The target is a nitroreductase from Bacillales.

Target sequence: MEVLEAIRGRRHIKQFKPDPIDEATWMSWLQEATNAPNHKMTEPWEIIVVGPEARMNLRHGANFGDAPVVLAVLSKRGASQIERDENLMAVACFLENLSLIAEAHGAGIRWTSIGWQEHARQVLGVSDEYDIANIIGLGYPEEVPPAKPRTPIAEKIRRVP

Starting binder sequence: GYADKFKDGNVDAEEITKYFTKEFKKAFDKGDLQAMEDVIIDFNNVIEKAEDENDTVDPKLIKEITELEAMLQEYEKIYKAAQ

Every structure and every effect on binding described here is predicted by computation, not measured.

What happens with Lys80Arg, a substitution in the binder's third helix?

Prediction: The calculation is indifferent to it. Lys80 has no lasting contact with the target, and the arginine only grazes the target's Gln122, while the binder's Ile40 comes to rest against the target's Gln117. The positive charge is preserved and the new contacts seem to add little. The starting binder remains the best design so far.

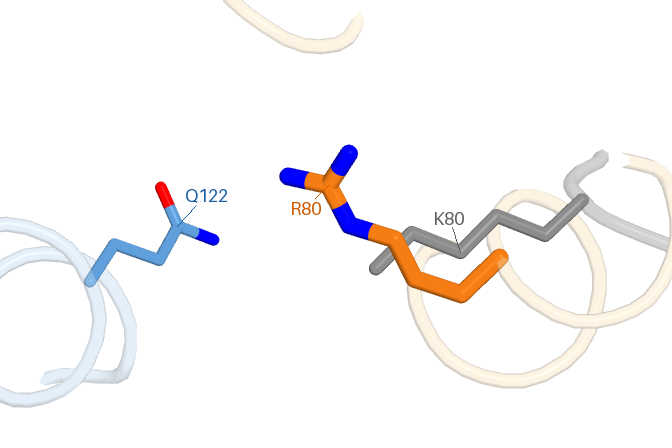
Lys80Arg near the target's Gln122, with the old side chain in gray, the new one in orange and target residues in blue. In every panel, a dashed line is a polar contact in that particular model; only those that persist from model to model count as bonds in the text.

How does the binder respond to Gln73Glu, in the same helix?

Prediction: This is strongly disfavored by the calculation. Gln73 lightly brushes the target's Glu118, and with glutamate in its place the binder has no reliable placement. The two side chains are nearly the same shape, so the likely cause is charge: an acid now faces an acid. Gln73 stays.

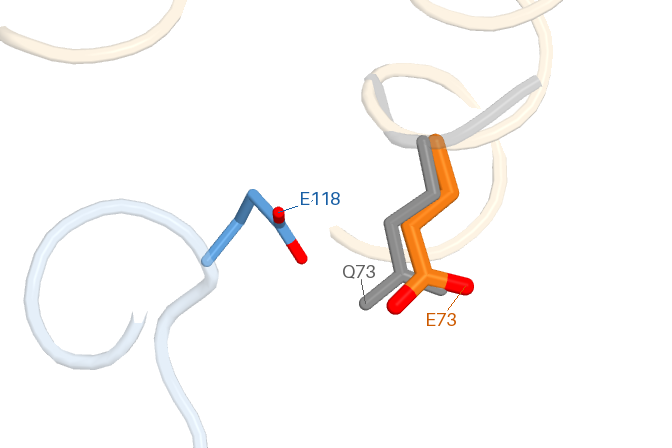
Gln73Glu beside the target's Glu118, with the variant superimposed on the earlier design's pose.

What does Glu53Leu do at the end of the binder's second helix?

Prediction: It is computed to be favorable. Neither side chain holds a contact with the target, so the interface offers no direct explanation. Leucine suits helices and removes a charge from an acidic stretch of the binder, either of which might help. Leu53 is carried forward in the best design so far.

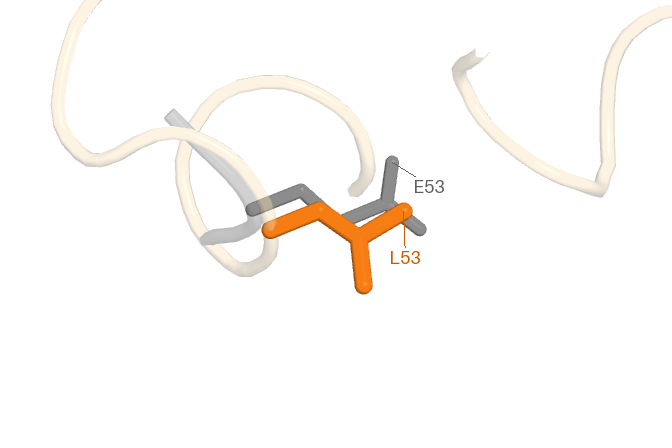
Glu53Leu, with no target residue near enough to be drawn.

What follows from Tyr79Phe, which removes a hydroxyl from the binder's third helix?

Prediction: The calculation disfavors it, and Tyr79 is retained. Neither ring is in steady contact with the target in this round, so the contacts leave the loss unexplained.

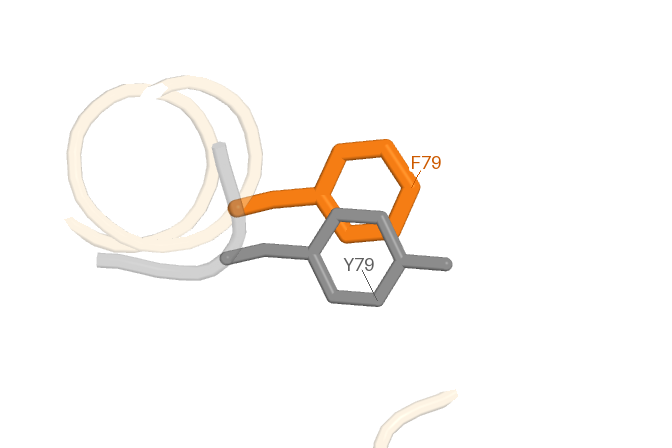
Tyr79Phe, with no target residue within drawing range.

How does Ile41Trp fare, midway along the binder's second helix?

Prediction: The substitution is computed to be highly unfavorable. Ile41 nestles against the target's Arg59 and His119, whereas the tryptophan variant cannot be placed with confidence. A compact hydrocarbon can lie against the arginine's chain and the histidine's ring, but a broad indole probably does not fit between them. Ile41 stays.

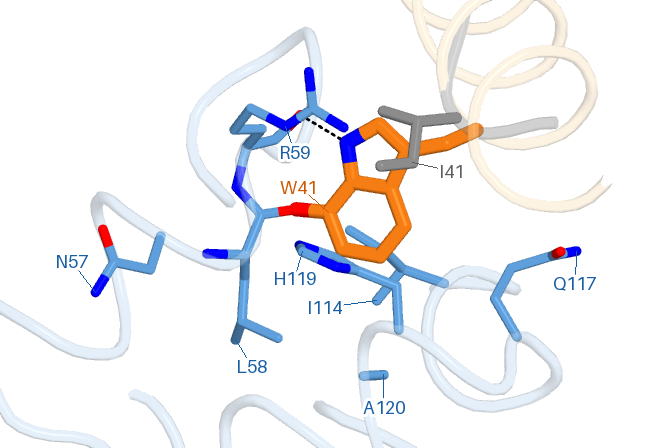
Ile41Trp among the target's Arg59, Ile114, Gln117, His119 and their neighbors.

What about Lys77Ser, in the binder's third helix?

Prediction: It is disfavored by the calculation and set aside. Neither residue engages the target consistently, yet the binder's Ile65 and Glu69 both lose touch with the target's Trp116. Serine supports a helix less well than lysine does, so the effect may travel through the helix that presents them.

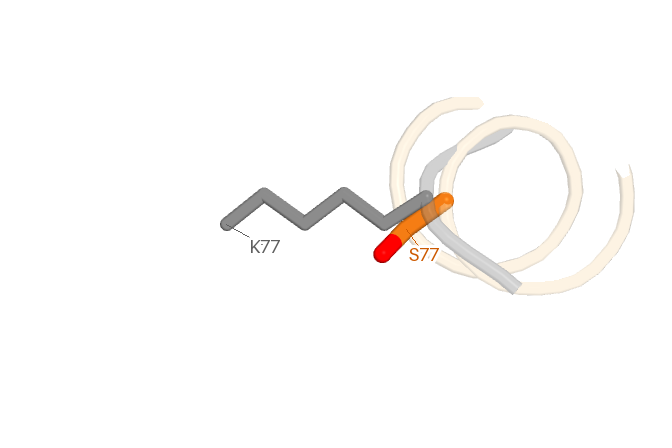
Lys77Ser, with no target residue close enough to appear.

What comes of trimming a side chain in the binder's second helix with Val46Ala?

Prediction: The calculation strongly disfavors this. Val46 has no stable target contact, but the alanine variant lacks any dependable pose. Valine may help pack the binder's own core, although the interface contacts cannot confirm that. Val46 is kept.

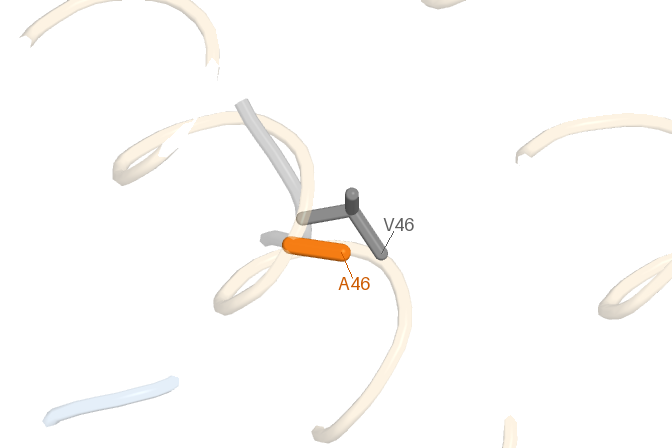
Val46Ala, with no target residue nearby to show.

How does Glu69Ile, an exchange of acid for hydrocarbon in the binder's third helix, turn out?

Prediction: It is computed to be about neutral. Glu69 leans on the target's Trp116 and hydrogen-bonds to the backbone of the target's Glu118. Isoleucine keeps only the ring contact. Either the hydrogen bond is worth little or a more nonpolar partner for the ring makes up for it. The best design so far keeps Glu69.

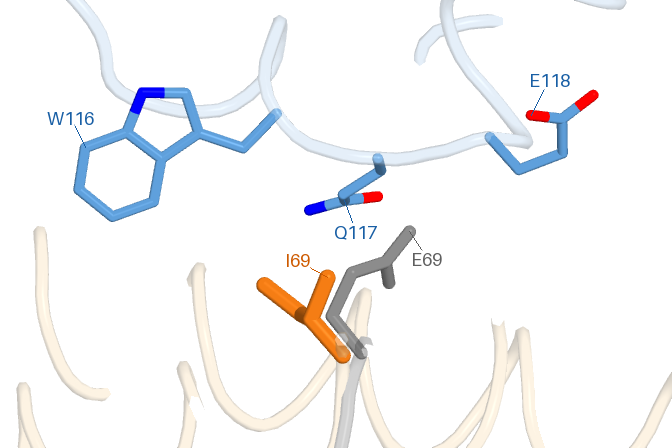
Glu69Ile beside the target's Trp116, Gln117 and Glu118.

What happens when Glu37Arg reverses a charge in the binder's second helix?

Prediction: The result is computed to be very unfavorable. Glu37 hydrogen-bonds to the target's Gln122, and with arginine no trustworthy complex emerges. The cause could be the lost bond, the longer side chain or the positive charge, and this round cannot separate them. Arginine is not adopted.

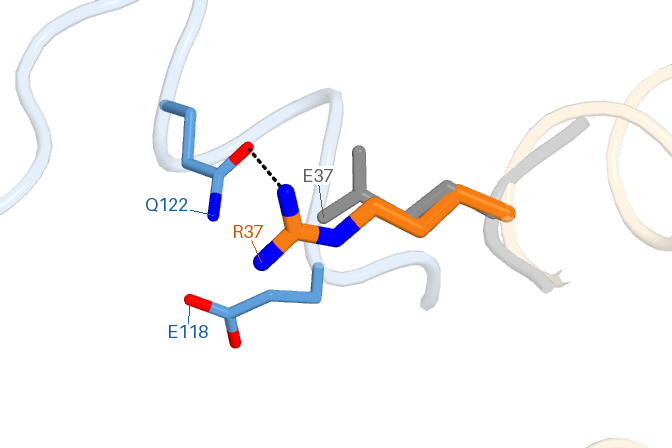
Glu37Arg near the target's Glu118 and Gln122.

And what of Glu37Ala, at the same position?

Prediction: The calculation neither favors nor disfavors it. Alanine gives up the hydrogen bond to the target's Gln122 and makes no lasting contact in return. That bond therefore looks dispensable, which suggests that arginine's trouble lies in the bulk or charge it brings. Glu37 remains.

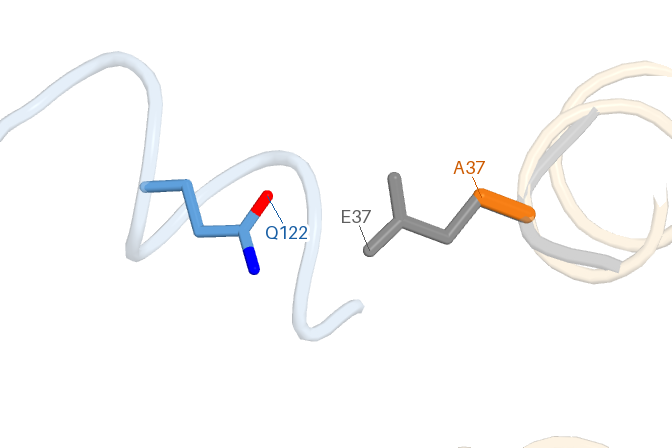
Glu37Ala opposite the target's Gln122.

What does Val57Gly do in the loop after the binder's second helix?

Prediction: It is strongly favored by the calculation. Val57 has no regular target contact and glycine merely skims the target's Lys148, but contacts shift elsewhere. The binder's Asn44 gains a hydrogen bond to the backbone of the target's Ser113, and its Asp52 gains one to the target's His12. Its Glu37 trades the bond to Gln122 for contact with His119, while its Asp55 and Ile65 stop resting against the target's Lys148 and Trp116, respectively.

Glycine allows backbone angles that valine resists, so a freer loop may let the second helix seat better. Gly57 joins Leu53 in the best design so far.

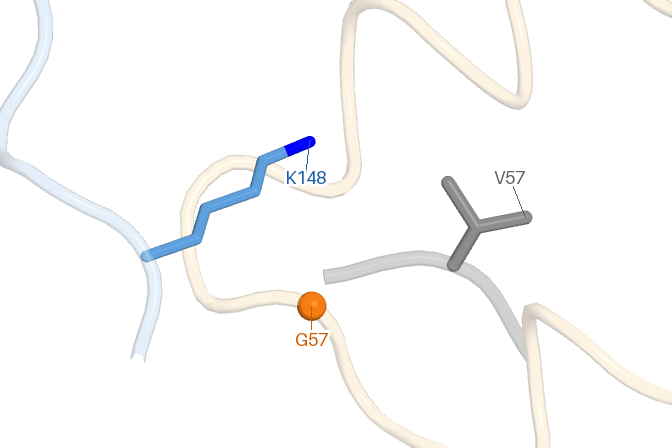
Val57Gly near the target's Lys148, with the old binder superimposed on the new pose.

How does Asn44His play out, in the binder's second helix?

Prediction: It is computed to be unfavorable. Asn44 hydrogen-bonds to the backbone of the target's Ser113 and lies against Ser113 and Trp116. Histidine reaches further across that target loop, bonding to Ser113 and Gln117 and also touching Ile114 and Trp116. However, the bond to the Ser113 backbone goes, as does a backbone hydrogen bond from the binder's Asn54 to the target's Lys148. The ring may nudge the helix out of position, so a wider footprint need not mean a better fit. Asn44 stays.

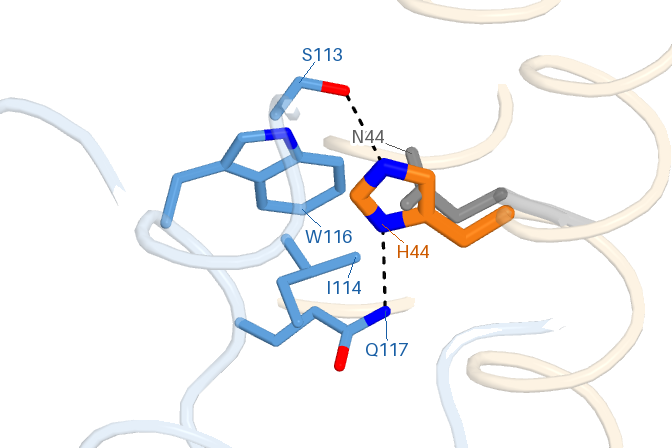
Asn44His against the target's Ser113, Ile114, Trp116 and Gln117.

What is the effect of Asp52Ser, late in the binder's second helix?

Prediction: The substitution is computed to be roughly neutral. Asp52 forms a salt bridge with the target's Arg110, hydrogen-bonds to its His12, and both touches its Lys14 and bonds to it through the binder's backbone. Serine keeps only that backbone bond. Elsewhere, the binder's Asn44 gains a hydrogen bond to the target's Trp116, and the Asn54 link to the target's Lys148 is lost. The acid appears replaceable, though the new bond may offset some of the loss. Asp52 is retained.

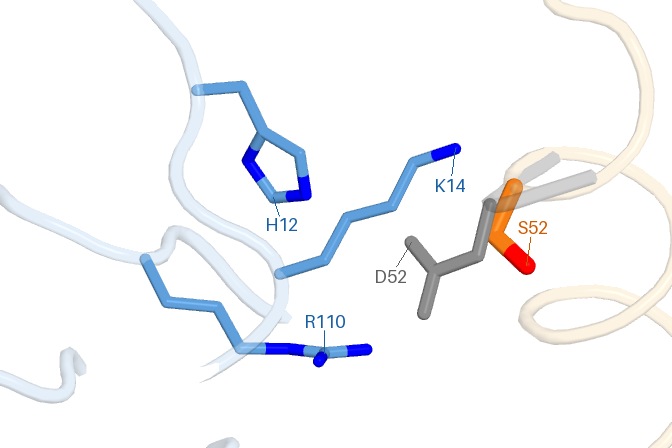
Asp52Ser beside the target's His12, Lys14 and Arg110.

What if the substitution there is Asp52Trp?

Prediction: This one is disfavored by the calculation. Tryptophan rests against the target's Lys14 but makes none of aspartate's polar bonds. The binder's Glu76 picks up contact with the target's Gln117, and Asn54 again lets go of Lys148. Since serine also drops the His12 and Arg110 interactions, the likelier causes are the indole's bulk and the missing backbone bond to Lys14. Asp52 stays.

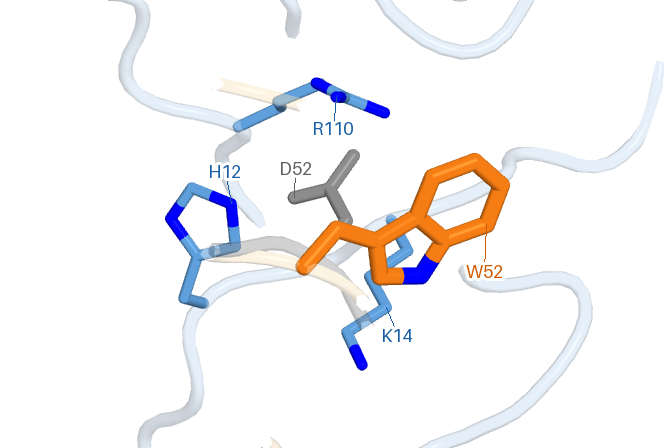
Asp52Trp with the target's His12, Lys14 and Arg110.

How does Glu48Ser fare, one turn back along that helix?

Prediction: The calculation disfavors it. Glu48 forms a salt bridge with the target's Arg110, hydrogen-bonds to its His60 and Ser113 backbone, and lies against its His60 and Thr112. Serine manages only a hydrogen bond to Ser113, and the binder's Asp52 loses its bond to the target's His12. Serine seems to lack the reach and charge to tie these parts of the target together, and Glu48 is kept.

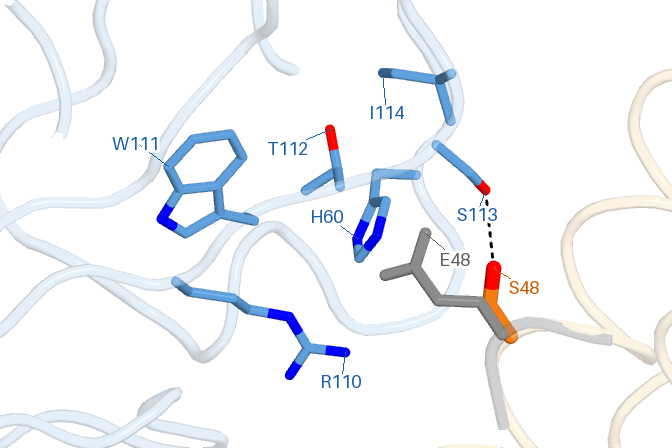
Glu48Ser among the target's His60, Arg110, Thr112, Ser113 and their neighbors.

Back in the binder's loop, what does Gly57Leu bring?

Prediction: It is computed to be strongly unfavorable. Glycine sits just within reach of the target's Lys148, while the leucine variant yields no convincing placement. Both valine and leucine fare much worse than glycine, suggesting that the loop needs flexibility or the room left by an absent side chain. Gly57 remains.

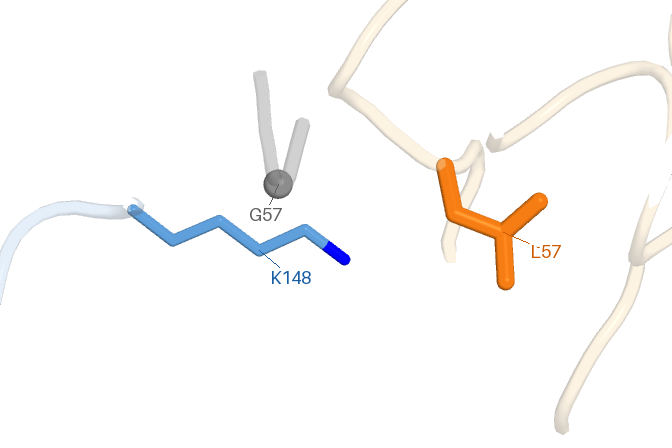
Gly57Leu near the target's Lys148, with the variant overlaid on the earlier design's pose.

What happens with Glu48Leu, a nonpolar substitution in the binder's second helix?

Prediction: It is disfavored by the calculation. Leucine lies against the target's His60 and Gly61 but cannot reproduce glutamate's salt bridge or hydrogen bonds. The binder's Asn44 loses its bond to the target's Ser113 backbone, and its Asp52 loses His12 and its packing against Lys14. New contacts from the binder's Glu37 to His119 and Glu76 to Gln117 do not compensate. Together with the serine result, this points to a need for a long acidic side chain, and Glu48 stays.

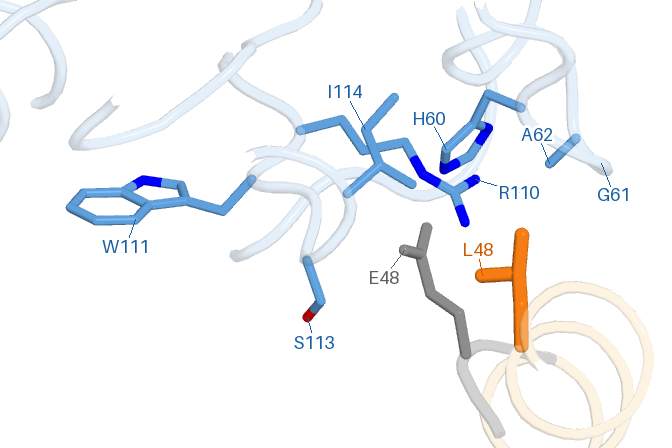
Glu48Leu near the target's His60, Gly61, Arg110 and Ser113.

How does Asn45Arg, also in the binder's second helix, come out?

Prediction: The calculation strongly disfavors it. Asn45 hydrogen-bonds to the target's backbone at both Arg59 and Gly61, and rests against Gly61. Arginine keeps the Arg59 bond and the packing but drops the Gly61 bond. The binder also loses Asp42's salt bridge to the target's Arg59, Asn44's bond to the Ser113 backbone and Glu48's contact with Thr112, although its Asn44 and Glu76 now touch the target's Gln117. A long cation beside the target's Arg59 plausibly unsettles the whole patch. Asn45 is retained.

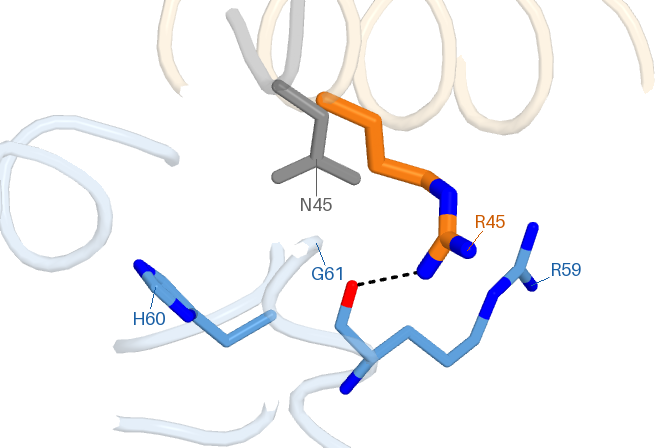
Asn45Arg beside the target's Arg59, His60 and Gly61.

The best design overall carries Glu53Leu and Val57Gly. The calculation strongly favors it over the start and places its interface with confidence.

Final binder sequence: GYADKFKDGNVDAEEITKYFTKEFKKAFDKGDLQAMEDVIIDFNNVIEKAEDLNDTGDPKLIKEITELEAMLQEYEKIYKAAQ

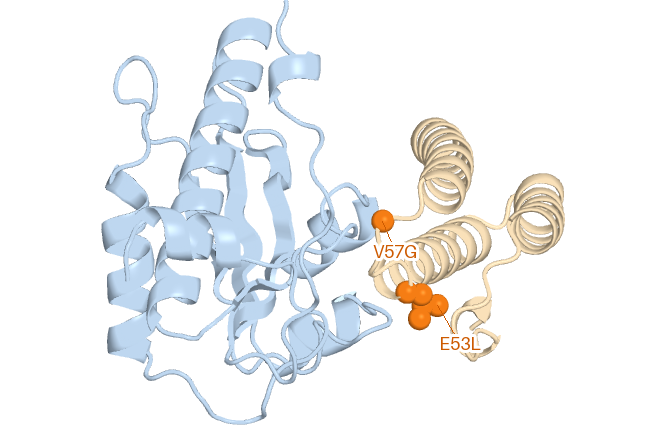
The whole final complex, with the target in pale blue, the binder in pale orange and side chains that differ from the start as orange spheres.

What, then, does this target want from a binder? The predictions favor an interface carried by the second helix. That means a long acid at 48 for the target's Arg110, His60 and Ser113, small amides at 44 and 45 to bond with the target's backbone, and a compact hydrophobe at 41 against its Arg59 and His119. The binder's Asp38 and Asp42 pair with Arg59, and Asp55 with Lys14, though these positions are untested. Position 52 accepts aspartate or serine, and 37 glutamate or alanine. Along the third helix, Leu72 and Glu76 meet the target's Trp116, while Tyr79 and Lys80 meet its Glu118.

Away from the main contacts, the predictions favor glycine at 57 and leucine at 53, along with keeping Val46, Lys77 and Tyr79. They weigh against bulky rings at 41, 44 and 52, arginine at 37 or 45, and an acid at 73 facing the target's Glu118.